A tyrosine on one helix of the target, a DUF3795 domain-containing protein from Erysipelotrichaceae, marks a site that extends across a second helix to an acidic tail. A helical minibinder of 91 residues lies against it. Every structure and binding effect described here is predicted by computation, not measured.

Target sequence: MNEKDVIENVGRCGKICTFCKDAAFCRGCGSTSAECAKHLTREGCYQYHCSKQKGLAGCWECDDAPCDMDVFSKDNNIRYRAFVRFAKYEGVEELGKCVFQNMIHGIRYGEGKDYDQFDSEEKVVQLLTKHYLSDD

Starting binder: MSIEEELRIAAELIEEVEEVDESNDQAARERLLGRAEERMPETTNKDLKILYLFMVMAVESMLRGKRMGSSDFPFPYRFLFRMMRRARRSQ

The two are predicted to dock like this:
């Protein structure tokens, strides 16, 4: 897995599809041949439909992101609220680079793991940028 | 603009962040938020872009009633001081 594999596979909500448990079968919501596994459920994916209806490449292009809907609901998804907020200001490519640098330094991406240990979006951004920022 | 001048500007803004936290002045917080957001695209230094993002997040938290001095905010000062040391060594 290289940096390009991460950067080119960021879903519309800011999730990194490369690290998804369904990555073997799902090509992410940015592909024309496969949709996110969440999208295939009866409930669907709010972020996919909303961003697509607005003509956006992803939620980081939306002035209201992070909203309070679905993936971005408060108190349940602080990590993804922080991810889309970061991508909104710094860019989706930079989000991917940060996650890649963290991965090669042993930071675990999985839900409930290292990115989910915080009670604020600011702390998530601090971890997200830990190995991306220049050394002293 | 030189990196030393960019760091001086950033240091001035970080001092202002502290002032608007203590004063509880919501109008000043709104103005400072706008200034930090304006500085972000004006720099090509990735570390300064991240520092300005932390300033934006700090001021947004104040607008929601949170205070500086929690564990969430010591990070911007560390990066600012680190970058200032690098700028002085490059003179």
């Amino acid at each position: 897995m290289n940096e390009k594999d991460v950067i080119e596979n960021v879903g519309r909500c800011g999730k990194i599809c490369t690290f998804c448990k369904d990555a073997a079968f799902c090509r992410g919501c940015g592909s024309t041949s496969a949709e996110c596994a969440k999208h295939l459920t009866r409930e669907g994916c709010y972020q996919y439909h909303c961003s697509k209806q607005k003509g956006l490449a992803g939620c980081w292009e939306c002035d209201d992101a992070p909203c309070d809907m679905d993936v971005f609901s408060k108190d349940n998804n602080i990590r993804y609220r922080a991810f889309v907020r970061f991508a909104k200001y710094e860019g989706v490519e930079e989000l991917g680079k940060c996650v890649f640098q963290n991965m090669i330094h042993g930071i675990r991406y999985g839900e409930g793991k290292d990115y989910d240990q915080f009670d604020s979006e600011e702390k998530v951004v601090q971890l997200l940028t830990k190995h991306y920022l220049s050394d002293d | 603009m030189s990196i030393e001048e960019e760091l001086r500007i950033a240091a001035e803004l970080i001092e202002e962040v502290e002032e608007v936290d203590e004063s509880n002045d919501q109008a000043a917080r709104e103005r400072l938020l706008g200034r930090a957001e304006e500085r972000m695209p004006e720099t090509t230094n990735k570390d300064l872009k991240i520092l300005y993002l932390f300033m934006v997040m700090a001021v947004e938290s104040m607008l929601r009633g949170k205070r500086m001095g929690s564990s969430d905010f010591p990070f911007p000062y560390r990066f600012l001081f680190r970058m200032m040391r690098r700028a002085r060594r490059s003179q």

The binder's third helix runs along target Arg85, Phe86, Tyr89 and Val125. Its second helix also reaches Tyr89, and its fourth extends from target Lys123 to the terminal Asp136. Each step makes substitutions in the incumbent, the best design so far, and is judged against it.

The first step, D72E, improves predicted affinity. In the binder's fourth helix, Asp72 forms a salt bridge with target Lys123, whereas the longer glutamate only grazes target Glu122. Nearby, binder Pro74, Phe75 and Met83 gain packing on target Lys123, Glu122 and Leu133, respectively, while binder Phe79 leaves Leu133. The benefit may come from this resettling of the helix. Glu72 is carried forward.

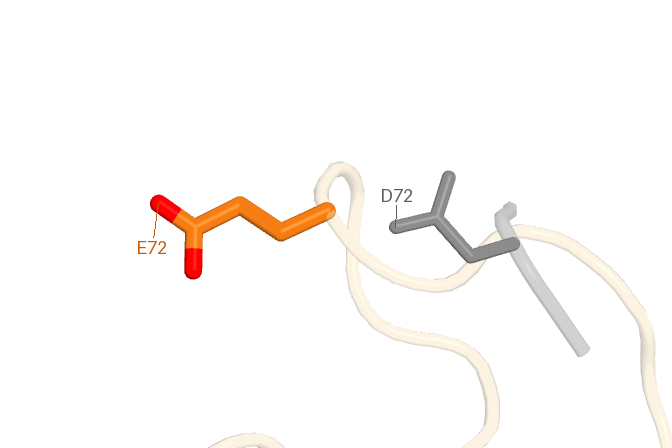
D72E, with the old side chain in gray and the new in orange; target residues, blue in these close-ups, are too distant to appear here. Only one of the repeated predictions is pictured each time, with dashes for its possible hydrogen bonds; the discussion ignores those that don't recur across predictions.

With M40I, the binder is predicted to hold the target less firmly. Both side chains pack against target Tyr89 from the second helix, but binder Asp47 loses its packing and backbone hydrogen bond at target Ser134. A stiff, branched isoleucine may seat the binder differently from a flexible methionine. Met40 stays.

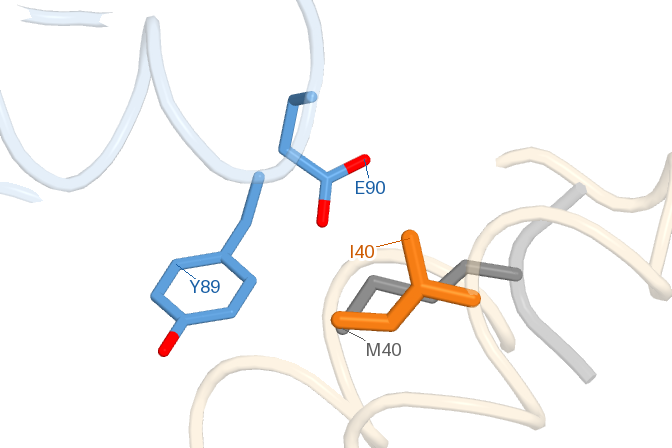
M40I beside target Tyr89 and Glu90.

Relative to the incumbent, L53A seems in the model to strongly disfavor complex formation. Leu53, in the third helix, lies against target Phe86, Tyr89 and Glu90, and the variant has no reliable binding pose. Alanine is probably too small to cover the aromatic rings, so leucine remains.

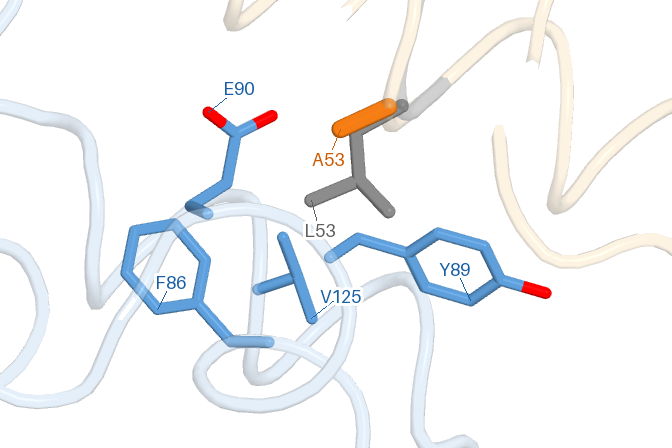
L53A with target Phe86, Tyr89, Glu90 and Val125.

The predicted binding outcome for M57L is a large loss. One turn along the helix, binder Met57 fits among target Arg85, Glu122 and Val125. Leucine leaves the complex without a convincing arrangement and is rejected. It is similarly hydrophobic, which suggests that methionine's reach and unbranched shape matter.

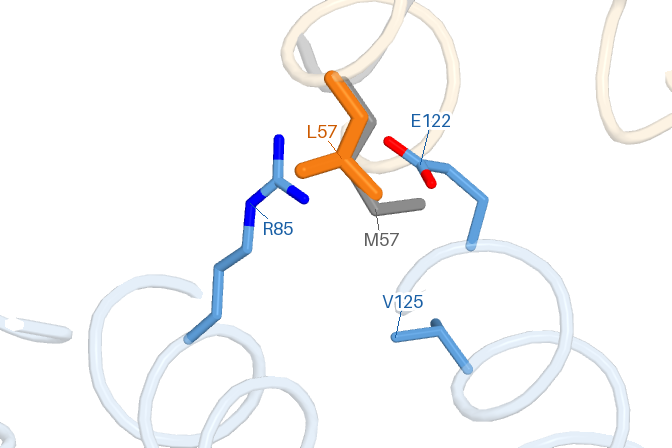
M57L among target Arg85, Glu122 and Val125.

When R86Q is applied, modelled contact with the target weakens sharply. Binder Arg86, in the fourth helix, rests along target Leu133, Ser134 and Asp136 and hydrogen bonds to the Ser134 backbone. With glutamine, no dependable pose emerges. The acidic tail probably favors a positive partner, and arginine is retained.

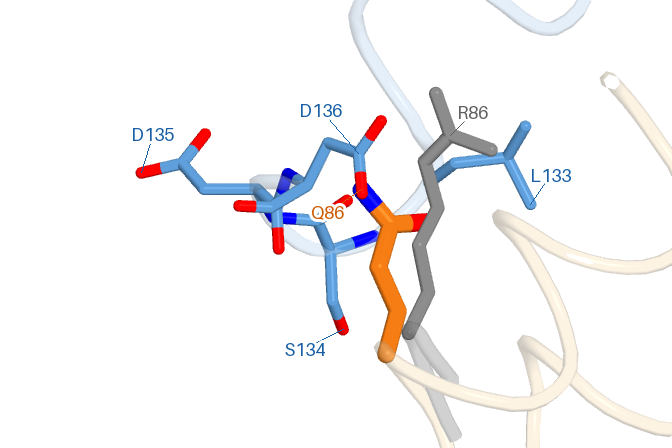
R86Q near the target's tail, Leu133 to Asp136.

The paired substitutions E37A and F79L raise predicted affinity. In the second helix, alanine gives up the hydrogen bond and packing that Glu37 makes with target Tyr89. In the fourth, Leu79 packs against target Leu133, whereas Phe79 only brushes target Gln126. Binder Met57 also gains a backbone hydrogen bond to target Arg85, and binder Phe54 shifts toward target Glu122. This step cannot divide the credit, and both substitutions enter the incumbent.

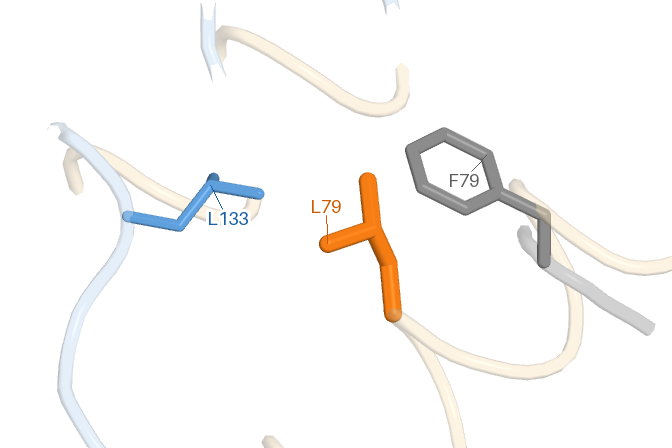
F79L beside target Leu133.

With D47E, the binder's expected hold on the target loosens. Asp47, early in the third helix, hydrogen bonds to both the side chain and backbone of target Ser134. Glutamate loses these bonds and scarcely reaches target Leu133, while binder Lys46 loses its bond to the target Tyr132 backbone. The charge is unchanged, so the added length is the likely problem. Asp47 stays.

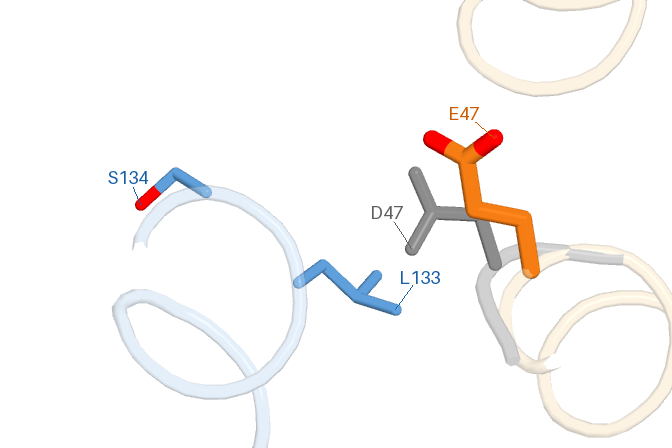
D47E with target Leu133 and Ser134.

Compared with the incumbent, L53G appears to make the modelled complex far less favorable. Glycine removes the side chain that covers target Phe86 and Tyr89, and no trustworthy pose remains. It may also destabilize the helix, though the alanine result suggests that lost packing is enough. The substitution is dropped.

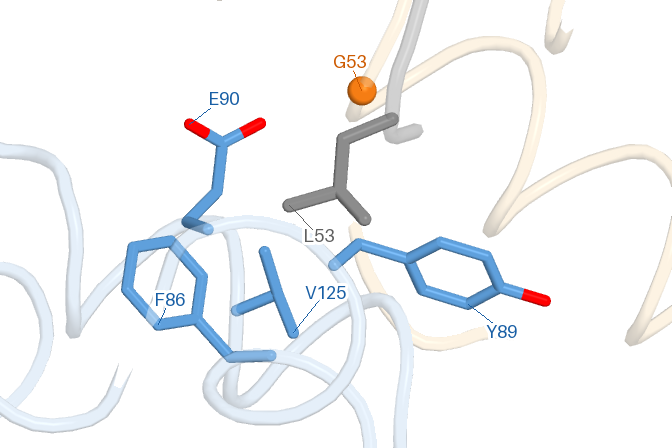
L53G facing target Phe86, Tyr89, Glu90 and Val125.

For L53N, the computed binding outcome is a heavy loss. Asparagine approaches leucine in size but offers a polar amide to the same target rings, and the binder's placement becomes uncertain. Together, the variants suggest that this position needs both bulk and nonpolar character. Leu53 is kept.

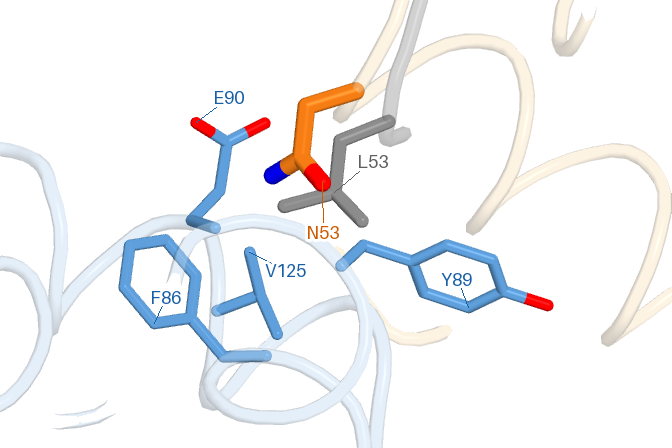
L53N against target Phe86, Tyr89, Glu90 and Val125.

When K49F is applied, predicted binding falls steeply. Lys49, in the third helix, makes only glancing contact with target Glu90, yet phenylalanine yields no credible pose. So little contact does not explain the result, although a positive charge may suit this acidic neighbor better than a ring. Lysine remains.

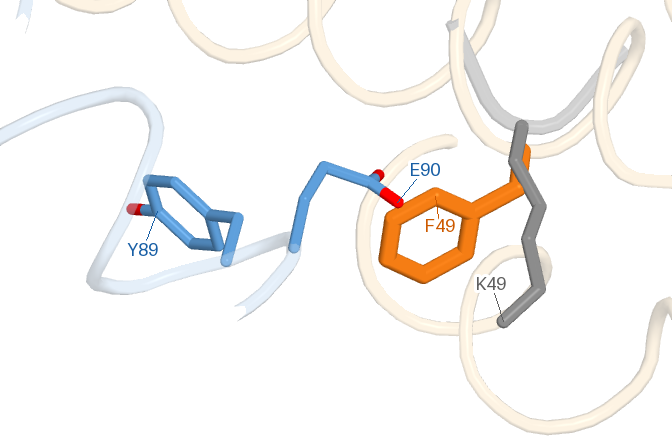
K49F near target Tyr89 and Glu90.

S61V brings a large decline in predicted affinity. Binder Ser61, late in the third helix, hydrogen bonds to target Arg85 and Glu122. Valine has no hydroxyl and adds nonpolar bulk between these charged groups, which plausibly explains why no reliable complex is found. Ser61 stays.

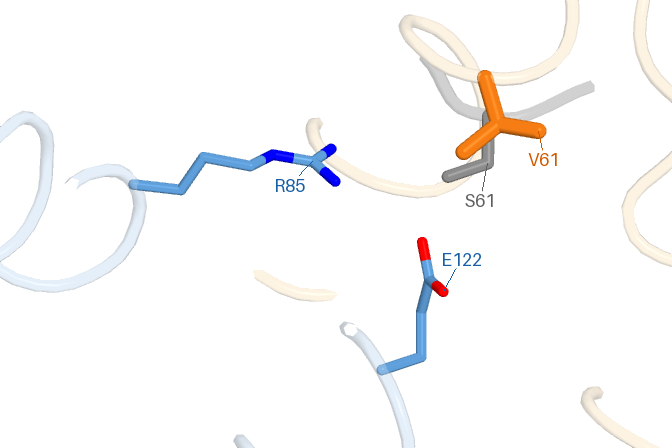
S61V with target Arg85 and Glu122.

With R82K, the binder is expected to hold the target more firmly. Lysine preserves the hydrogen bond from this fourth-helix position to the target Ser134 backbone and adds packing against target Asp136. Its slimmer end may fit the tail better while keeping the positive charge. Lys82 joins the incumbent.

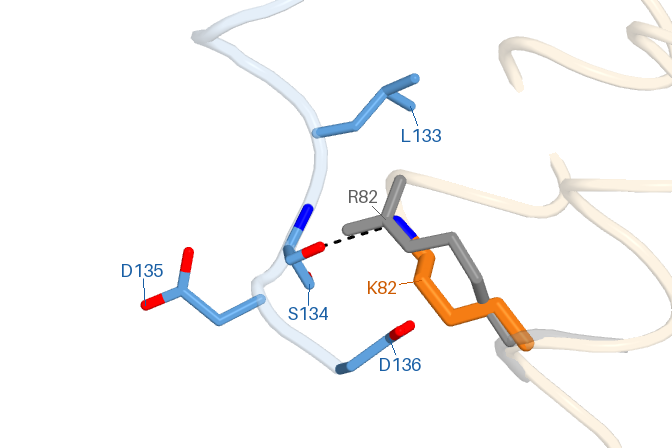
R82K alongside target Leu133, Ser134, Asp135 and Asp136.

Against this incumbent, the reversion A37E is predicted to disfavor binding strongly. Alanine has no steady target contact, and glutamate restores the hydrogen bond to target Tyr89. However, binder Ser61 loses its bond to target Arg85, and binder Phe75 leaves target Leu133. The recovered bond seems to cost a better fit elsewhere, suggesting that alanine contributed to the earlier paired gain. Ala37 is retained.

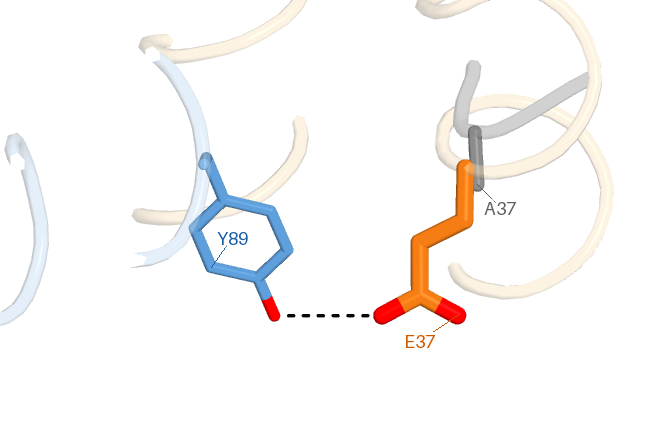
A37E beside target Tyr89.

The modelled binding outcome for K82L is a large loss. Leucine cannot make lysine's hydrogen bond to the target Ser134 backbone and hardly meets target Asp136. Farther away, the bond from binder Ser61 to target Arg85 disappears. The tail appears to prefer a positively charged donor here, and Lys82 stays.

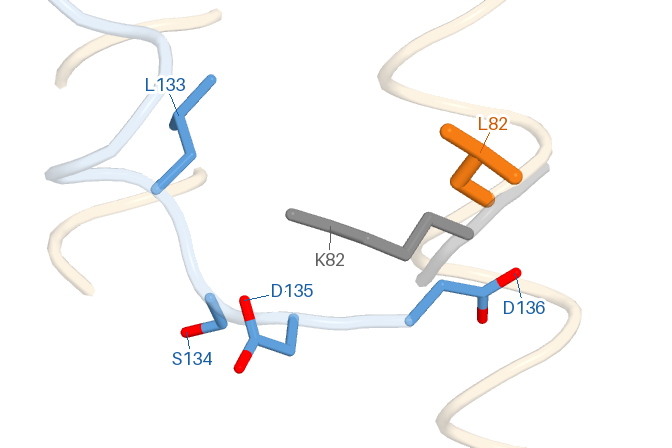
K82L at the target's tail, Leu133 to Asp136.

When F54K is applied, predicted contact with the target weakens greatly. Binder Phe54, in the middle of the third helix, lies against target Glu122 and Gln126. Lysine might pair with the glutamate, but it gives no well-supported pose. A broad nonpolar ring probably covers this helical surface better, and phenylalanine is kept.

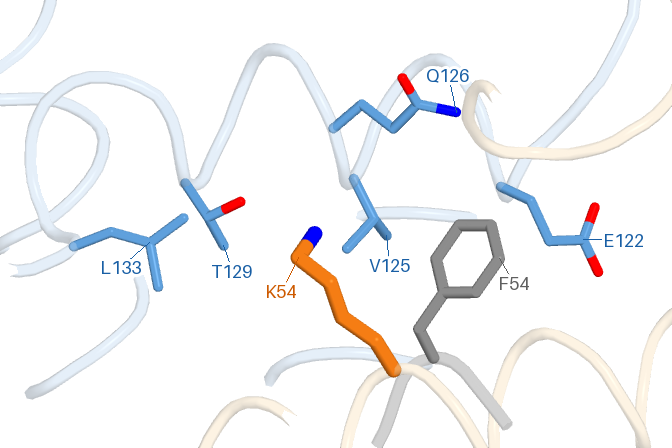
F54K among target Glu122, Val125, Gln126, Thr129 and Leu133.

P76K lowers predicted affinity. Pro76, in the fourth helix, has no lasting target contact, while lysine forms a salt bridge with target Glu122. Binder Ser61, however, loses its bonds to target Glu122 and Arg85, and binder Met68 loses its packing on Glu122. The new bridge may compete with these contacts, or proline may help shape the helix. Pro76 remains.

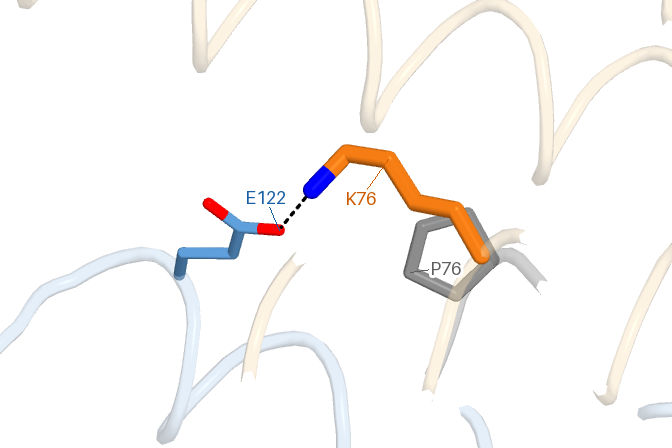
P76K near target Glu122.

With the reversion E72D, the binder holds the target less firmly in the model. In the present incumbent, Glu72 hydrogen bonds to target Ser120 and Gln126 and packs against Lys123, despite the nearby negative charge of Glu122. Aspartate merely skims Lys123, so glutamate's extra reach seems useful. Glu72 stays.

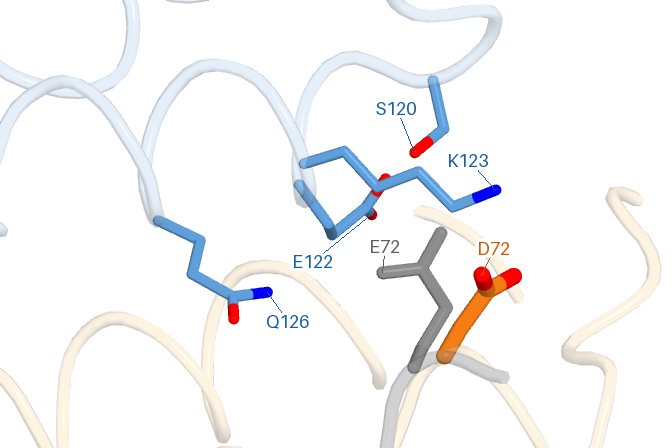
E72D with target Ser120, Glu122, Lys123 and Gln126.

Relative to the incumbent, R86E is computed to strongly disfavor complex formation. Binder Arg86 now hydrogen bonds to the backbone of target Asp135. Glutamate loses that bond and places a negative charge near target Asp136. Repulsion probably contributes, but neutral glutamine also fares badly, so losing the positive side chain seems costly in itself. Arg86 is retained.

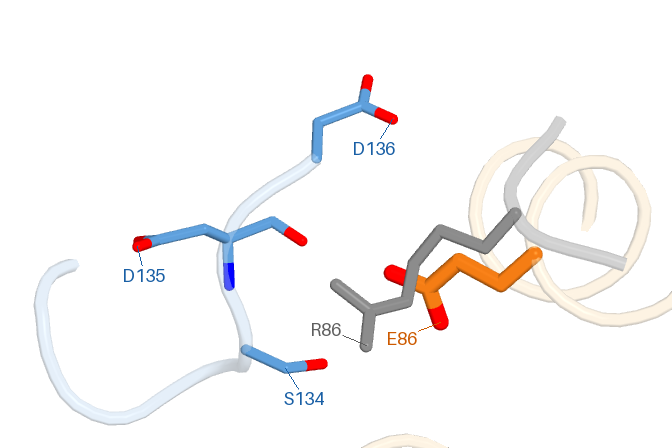
R86E beside target Ser134, Asp135 and Asp136.

For A37E and M40I together, the predicted binding outcome is a loss. Glu37 regains its hydrogen bond and packing with target Tyr89, and Ile40 packs on that ring as methionine does. Meanwhile, binder Met57 and Ser61 lose their hydrogen bonds to target Arg85. The decline is milder than for A37E alone, so the effects do not appear simply additive. Neither substitution is adopted.

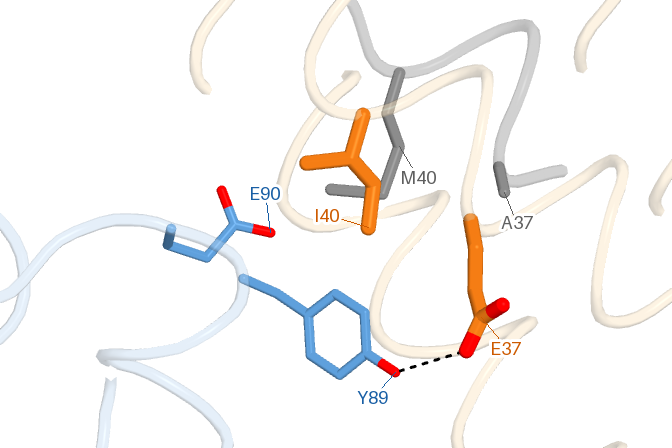
A37E and M40I with target Tyr89 and Glu90.

The best design overall carries E37A, D72E, F79L and R82K. It has a confidently modelled interface and is predicted to bind far better than the starting design.

Final binder: MSIEEELRIAAELIEEVEEVDESNDQAARERLLGRAAERMPETTNKDLKILYLFMVMAVESMLRGKRMGSSEFPFPYRLLFKMMRRARRSQ

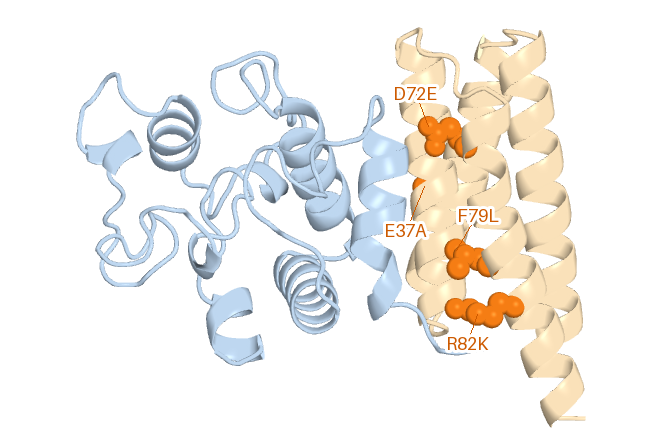
The final complex, with the target in pale blue, the binder in pale orange and the side chains changed from the start as orange spheres.

The predictions favor a well-fitted nonpolar center on the binder's third helix: Leu53 over target Phe86 and Tyr89, Phe54 against target Glu122 and Gln126, and flexible Met57 reaching target Val125. Binder Ile50 and Leu79 add packing on target Leu133, and Met40 on target Tyr89, though only the last of these is tested alone.

Around this center, the favored polar side chains have particular lengths: a short aspartate at binder position 47 for target Ser134, a small serine at 61 for target Arg85 and Glu122, and a longer glutamate at 72 for target Ser120 and Gln126. Positive charge is preferred at binder Lys82 and Arg86, facing the acidic tail, and at Lys49, near target Glu90.

The models argue against shrinking the central side chains or making them polar, branching at binder positions 40, 57 or 61, and offering neutral or acidic replacements to the tail. They also disfavor glutamate at binder position 37 and lysine at 76, where an attractive new bond comes with the loss of established contacts elsewhere.